# Minibinder variants against ribosomal protein bS16

The target is bS16, a protein of the bacterial small ribosomal subunit. The site combines basic side chains, a run of threonines leading into a helix, and a small hydrophobic patch.

Target sequence: MAVKLRLKRMGKKRQPIYKVVAADSRSPRDGKFIEAIGTYNPKTEPAAVEIKEERALYWLNVGAQPTTTVRNLLSAQGIFLKRQLQKKGLSEQEIEAKLEEWKKMKQVGLEAKLSKKSAKSKKEETKSEEVKSEDSQEAQGTASEEA

Starting minibinder, 94 residues: SEEEFEKYLAERAFDEIIKYIKEYGKGLSKKELDEMINAIKKKENGMKKYSWDSVAYFLDDALAIGAKYLSSKSFAKYIDAIMDLKEIFEDEAQ

Computed backbone of the complex, before any changes:
């Protein structure tokens, strides 16, 4: 299967909002994609990510290959965790319970980061914004190793 | 040849990404800046075959590295610049 899950610019050049798309790996950059499965706004803190979960799972299950950035986004959204649990044959109730626990732990980590950021400065002069990088790493770690 | 052209694109991509890192990474410490640049170099050095796919993956790896080091504000400009570069390369490859 030669389908990639990749980012594509959404609309206007100076607006940093991107689509997450399923596209044939041989397609040109512009206009040609099979399906939009989400959006990504890196400008917000934390970054705003919306993923159509069932569509992402479908493409992953048919062998679509996410680029590094999309893999990180899907990991942070619990998509790979859900896929792993479904492959283990857990019931829908067990899967939901484990995803709820994961989301709860992620929310605790997010609140700690926002508290630290708020205590650090209330002003906009936050040149040392490593929190965004930590958020990405933390989410990646909680999504568990695919290997 | 096609591979020579794609090698040229990869080398150009590396040079442009370094410029973007210096421009949009001004708020980073020297250590962080060096780490970011070294990560880009490592990705370029790992590219053994030059194809459109490998160049496209390299640009995406550069986005992932940028997301790790840059603030939200700086990263928004960085990703916009890399997407512009990708569009330019696609036009030149036609």
């Amino acid at each position: 299967m030669a389908v990639k899950l990749r980012l594509k610019r959404m609309g206007k050049k100076r607006q940093p909002i991107y689509k997450v798309v399923a596209a044939d790996s041989r397609s040109p950059r512009d206009g040609k994609f099979i399906e939009a499965i989400g959006t990504y706004n890196p400008k917000t803190e934390p970054a705003a990510v919306e993923i159509k979960e069932e569509r992402a799972l479908y493409w992953l299950n048919v062998g679509a290959q996410p680029t590094t950035t999309v893999r990180n986004l899907l990991s942070a959204q619990g998509i790979f965790l859900k896929r792993q649990l479904q492959k283990k044959g857990l019931s829908e109730q067990e899967i939901e319970a484990k995803l709820e626990e994961w989301k709860k732990m992620k929310q605790v980590g997010l609140e700690a980061k926002l508290s630290k950021k708020s205590a650090k400065s209330k002003k906009e002069e936050t040149k040392s914004e490593e929190v965004k990088s930590e958020d990405s790493q933390e989410a990646q770690g909680t999504a568990s190793e695919e290997a | 040849s096609e591979e020579e052209f794609e090698k040229y694109l990869a080398e150009r991509a590396f040079d442009e990404i370094i410029k973007y890192i210096k421009e949009y990474g001004k708020g980073l410490s020297k250590k962080e800046l060096d780490e970011m640049i070294n990560a880009i170099k490592k990705k370029e050095n790992g590219m053994k075959k030059y194809s459109w796919d490998s160049v496209a993956y390299f640009l995406d790896d550069a986005l992932a590295i940028g997301a790790k080091y840059l603030s939200s504000k700086s990263f928004a400009k960085y990703i916009d610049a890399i997407m512009d570069l990708k569009e330019i390369f696609e036009d030149e490859a036609q």

All structures and outcomes here are computer predictions, with binding judged from how a model rates the interface and nothing measured.

Binder helix 3 initially faces target K4 and T67 to T69, while helix 4 runs past target P42, Y18, L7 and R9. Each variant is compared with the template, meaning the best design so far, and its substitutions are carried forward only if it ranks better.

## Helices 3 and 4 across the site

I to R at position 79, in binder helix 4, scores far below the template. The isoleucine rests against target Y18, and the arginine variant has no reliable modelled pose. A long, charged side chain probably suits this aromatic surface much less than a compact hydrophobic one.

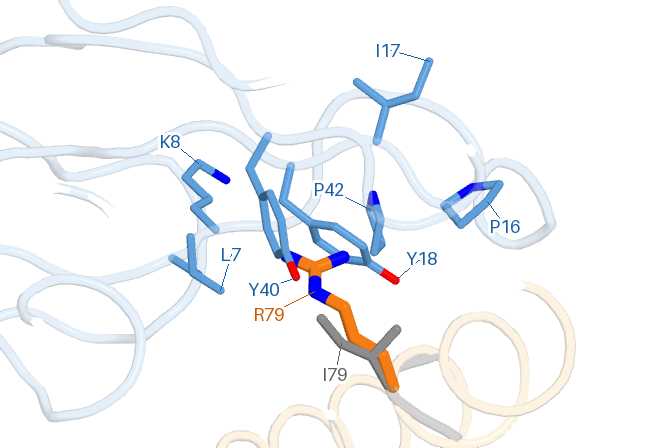
I to R at position 79 overlaid on the template pose near target L7, Y18 and Y40, with the old side chain gray, the new one orange and target residues blue. Dashes in these pictures mark polar contacts in a single prediction; the text goes by what most predictions agree on, which may be fewer bonds.

F to I at position 75 with D to G at position 80 gives a far poorer predicted binder. In the template's helix 4, F75 lies against target P42 and D80 forms a salt bridge with target R9. The variant cannot be placed with confidence. It gives up an aromatic ring and a charge, and glycine may loosen the helix, but these effects cannot be separated.

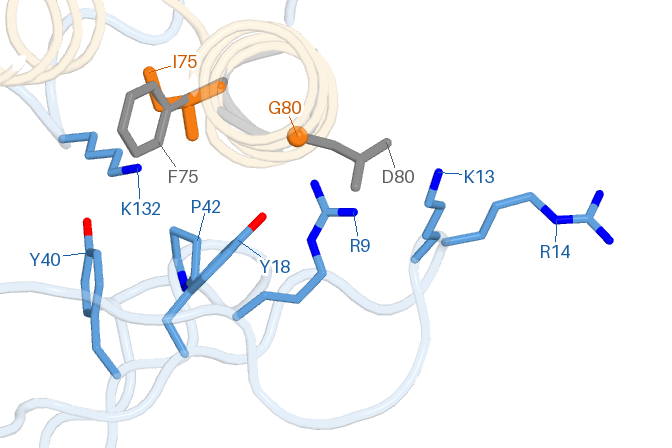
F to I at position 75 and D to G at position 80, overlaid on the template pose near target R9, R14 and P42.

Predicted affinity falls with D to E at position 61 and S to G at position 72. Binder D61, in helix 3, hydrogen bonds to target T68, and binder S72, in helix 4, to target E45. The new pose is uncertain. Glycine has no hydroxyl to offer and glutamate may overreach the threonine, so either could be responsible.

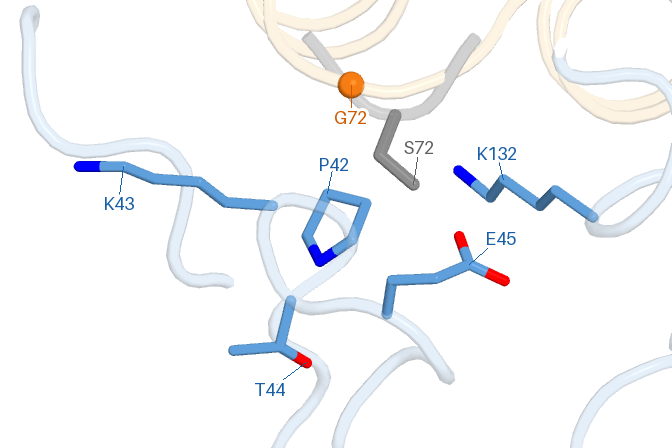
S to G at position 72, overlaid on the template pose near target K43 and E45.

S to E at position 72, made alone, ranks worse. No dependable pose emerges, but replacing a hydrogen bond donor with a carboxylate beside target E45 plausibly turns an attraction into a repulsion.

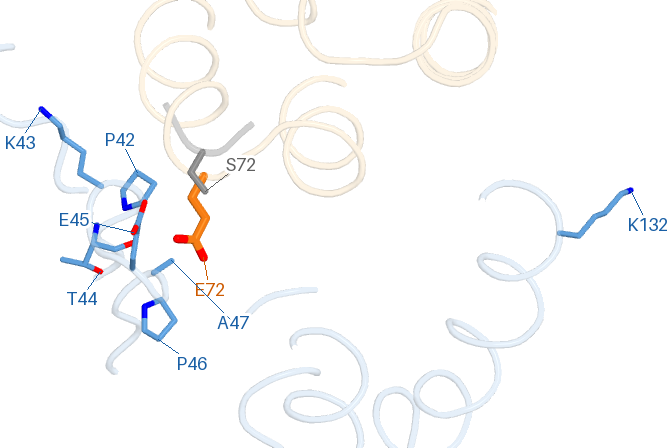
S to E at position 72, with target K43, T44 and E45.

D to N at position 60 with S to Q at position 72 is predicted to be very damaging. From helix 3, binder D60 hydrogen bonds to target T67 and T69 and to the backbone of T68 and T69. A carboxylate suits the exposed backbone amides at the start of a helix, and neutral asparagine may serve less well. The variant's placement is unresolved, however, and the glutamine could share the blame.

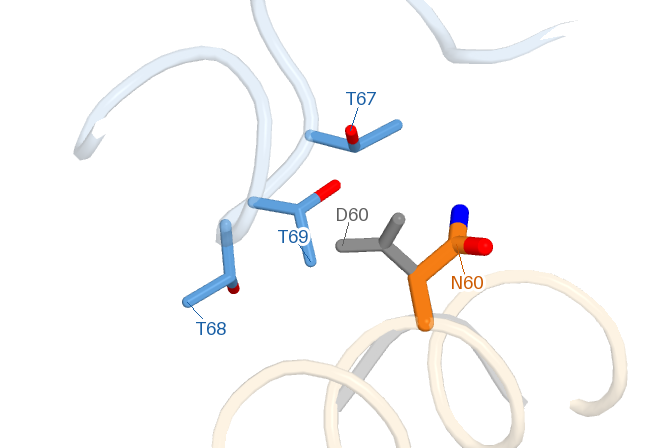
D to N at position 60, overlaid on the template pose beside target T67, T68 and T69.

A to K at position 67, in helix 3, scores below the template. The alanine has no lasting contact with the target and the variant has no trustworthy pose, so contacts do not explain the result.

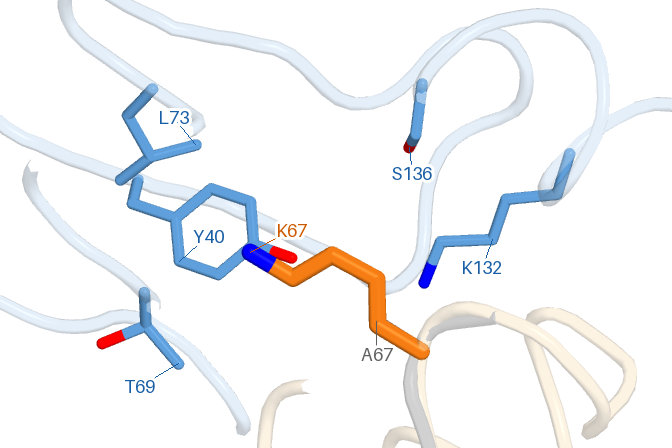
A to K at position 67, overlaid on the template pose near target Y40, T69 and L73.

With K to Q at position 68 and F to W at position 75, predicted affinity falls sharply. Binder K68, in helix 3, has no regular partner, whereas F75 sits on target P42. The variant is not docked reliably. Both replacements of F75 accompany large losses, which suggests that the proline favors a phenyl ring's shape, although neither is tested alone.

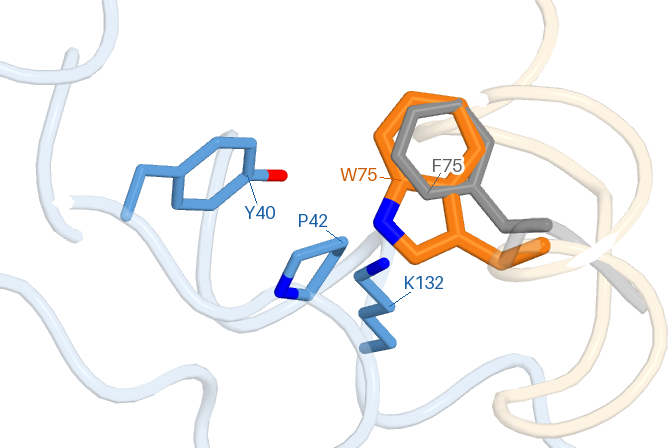
F to W at position 75, overlaid on the template pose near target Y40 and P42.

E to D at position 87 makes a poorer predicted binder. The glutamate reaches from helix 4 to form a salt bridge with target R9. Aspartate keeps the charge but is one methylene shorter, so reach may matter, though the new pose is too uncertain to confirm it.

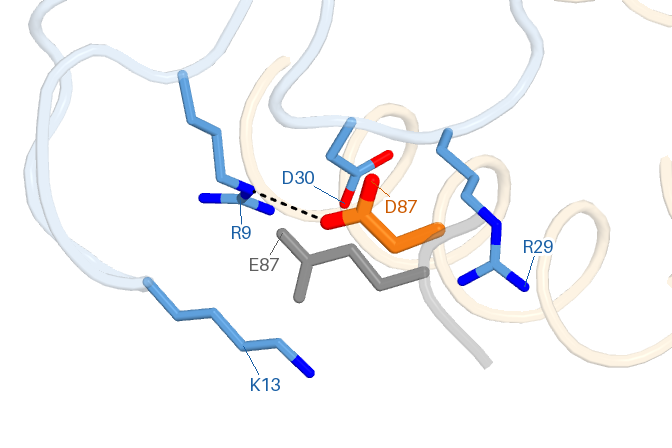
E to D at position 87, with target R9, K13 and D30.

## The scaffold and the rim

E to Y at position 6 ranks better, and this variant becomes the template. Neither side chain at this helix 1 position holds a contact with the target, but the pose shifts. Binder K86 gains a salt bridge with target D30, and binder E87 with target K13. Meanwhile binder E90 approaches the like charge of D30, and binder M83 leaves target K8. Any benefit appears to be indirect.

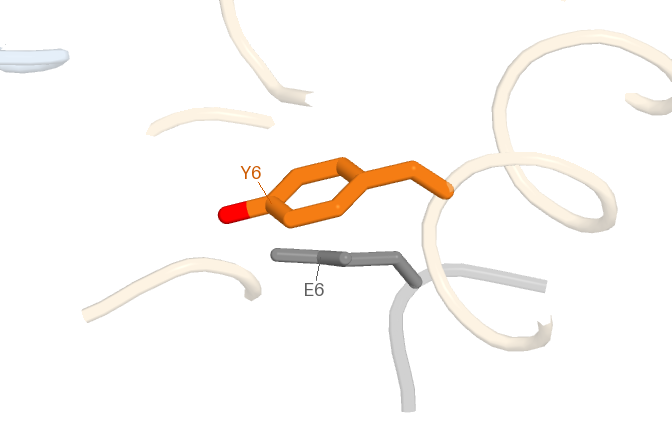
E to Y at position 6, with no target residue near enough to draw.

L to T at position 70 scores far below the new template. This loop leucine does not steadily touch the target, and the variant lacks a credible pose. Contacts offer no explanation, though the leucine might support the turn between helices 3 and 4.

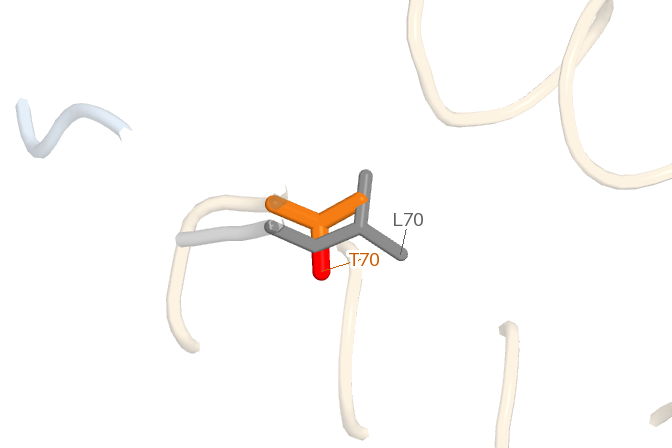
L to T at position 70, overlaid on the template pose with no target residue in range.

D to H at position 53, in helix 3, is predicted to be strongly damaging. The aspartate only grazes target K4 and S25, while histidine settles against S25 in a shifted pose. The salt bridges from binder K86 to target D30 and from binder E87 to target K13 disappear, although binder M83 regains target K8 and binder E90 moves away from D30. The added packing apparently fails to offset the lost bridges and the loss of an acid near K4.

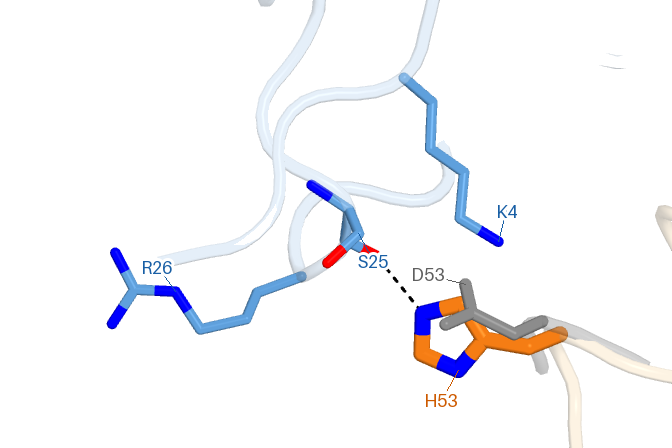
D to H at position 53, with target K4, S25 and R26.

S to Y at position 71 ranks far worse. The serine lies in the loop before helix 4 without a stable target partner, and the variant's binding geometry is unclear. A bulky ring could disturb the turn, but no contact accounts for the loss.

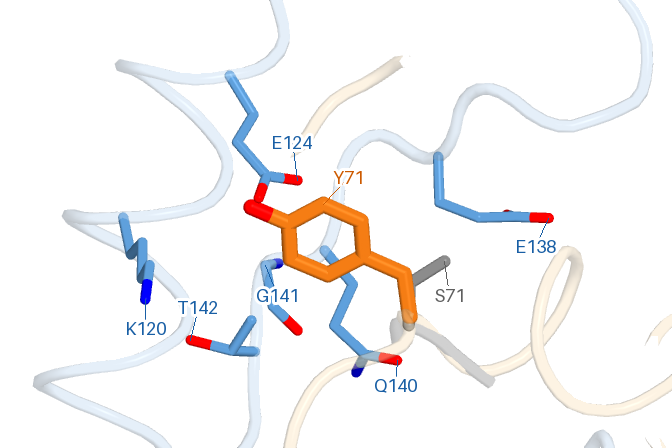
S to Y at position 71, overlaid on the template pose near target K120, E124 and Q140.

## The basic patches and their surroundings

Predicted affinity rises with Y to D at position 57 and L to I at position 63, and both helix 3 substitutions enter the template. Binder Y57 hydrogen bonds to target K4 and leans on K4 and T67, whereas D57 forms a salt bridge with K4. Binder L63 only brushes target L7 and T69, whereas I63 packs against T69.

The pose also shifts: binder D53 gains a salt bridge with target R6, while binder E87 parts from target K13 and binder E90 from target R29. Better charge pairing and closer packing are both plausible causes, and neither substitution can take sole credit.

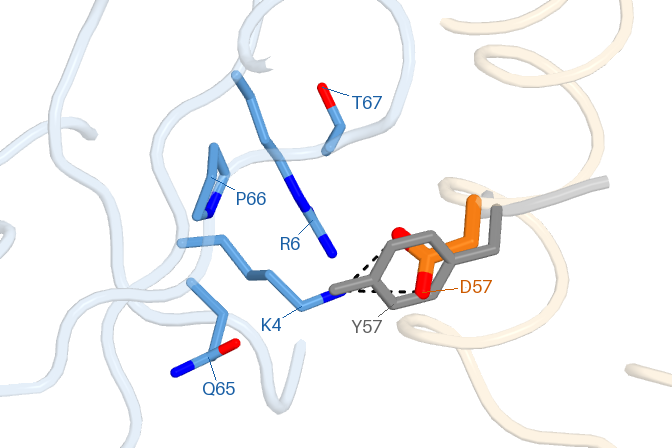
Y to D at position 57, with target K4, R6 and T67.

G to H at position 27 is predicted to be tolerated, ranking about level with the template, and is not kept. The loop glycine makes only glancing contact with target Q140, and histidine finds no steady partner. The hydrogen bond from binder S72 to target E45 drops out, which suggests that this bond is not essential in itself.

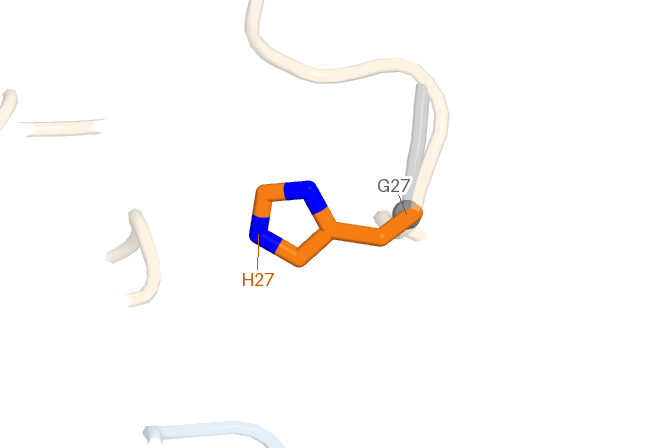
G to H at position 27, with the template overlaid on the new pose and no target residue in range.

D to Q at position 80 yields a much poorer predicted binder. In the current template, this helix 4 aspartate forms salt bridges with target R9 and R14 and hydrogen bonds to the backbone of R14, while its own backbone bonds to R9. The variant has no convincing pose. Neutral glutamine cannot form salt bridges, and a need for negative charge here would also fit the earlier glycine variant.

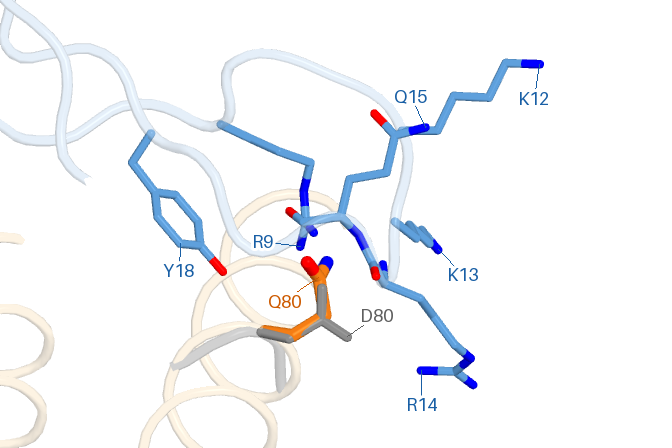
D to Q at position 80, overlaid on the template pose near target R9, K13 and R14.

D to E at position 53 with D to R at position 91 scores above the template, and both are carried forward. Binder D53 pairs with target K4 and R6. The longer E53 keeps the K4 salt bridge, gives up R6 and lies against target K4 and S25. Position 91, in helix 4, pairs with target R29 in the starting design, but has no persistent contact just before or after this substitution. Adding packing while keeping the charge at 53 may be what helps, though that change is not isolated.

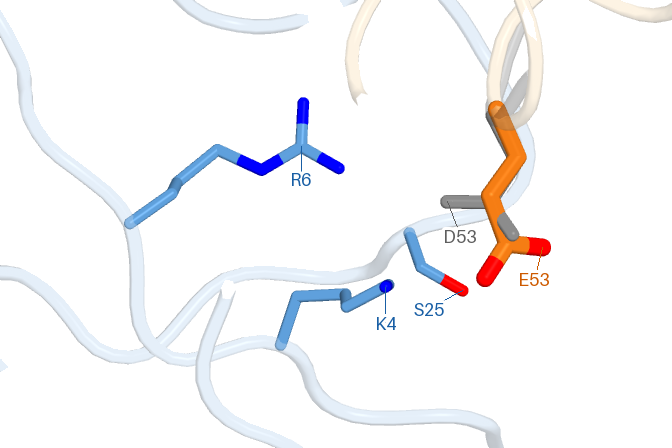
D to E at position 53, with target K4, R6 and S25.

I to E at position 63 with Q to Y at position 94 ranks much worse. Binder I63 sits against target T69, and the C-terminal Q94 hydrogen bonds to the backbone of target P28. No pose can be assigned confidently. Putting a charge into a packed position is a likely cost, but the tyrosine may contribute.

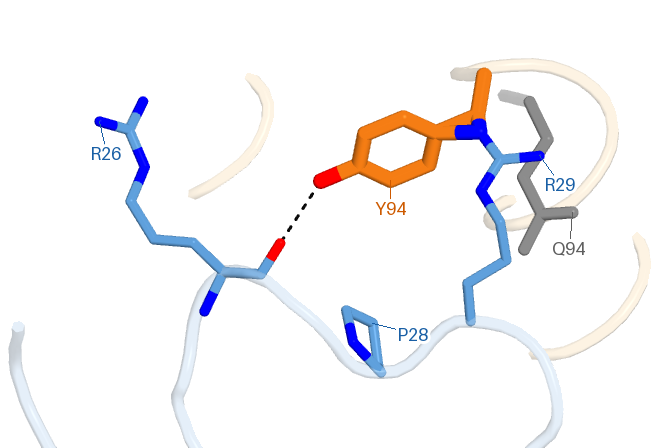
Q to Y at position 94, with target R26, P28 and R29.

## The whole interface

The best design ranks far better than the start and has a confidently predicted interface. It carries E to Y at position 6, D to E at 53, Y to D at 57, L to I at 63 and D to R at 91.

Final sequence: SEEEFYKYLAERAFDEIIKYIKEYGKGLSKKELDEMINAIKKKENGMKKYSWESVADFLDDAIAIGAKYLSSKSFAKYIDAIMDLKEIFEREAQ

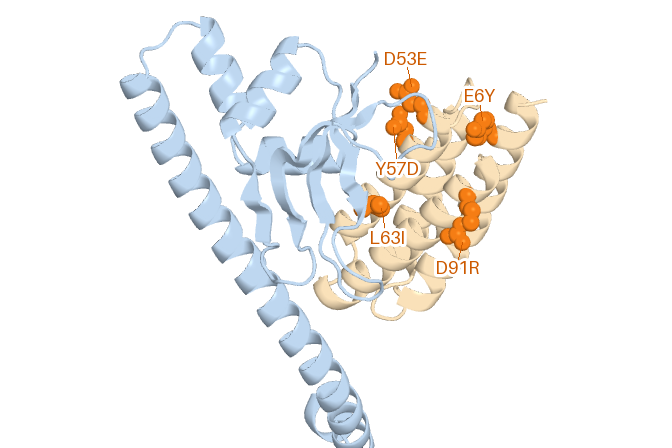
The final complex, with the target pale blue, the binder pale orange and side chains that differ from the start as orange spheres.

The predictions favor acidic side chains around a compact hydrophobic center. On binder helix 3, that means acids at 53 and 57 facing target K4, aspartates at 60 and 61 for the target's threonines, and isoleucine at 63 against target T69. On helix 4, binder F75, I79 and M83 cover target P42, Y18 and L7, with a small polar serine at 72 beside target E45. Binder D80, D84 and a full-length glutamate at 87 surround target R9, with D80 and D84 also reaching target R14.

Single substitutions argue against arginine at 79, losing the acid at 53 or 80, shortening it at 87 and adding one at 72. Preferences at 57, 60, 61, 63 and 75 rest on paired substitutions, and those at 83 and 84 on modelled contacts alone. Away from direct contacts, the predictions favor tyrosine at 6 and leaving binder A67, L70 and S71 as they are.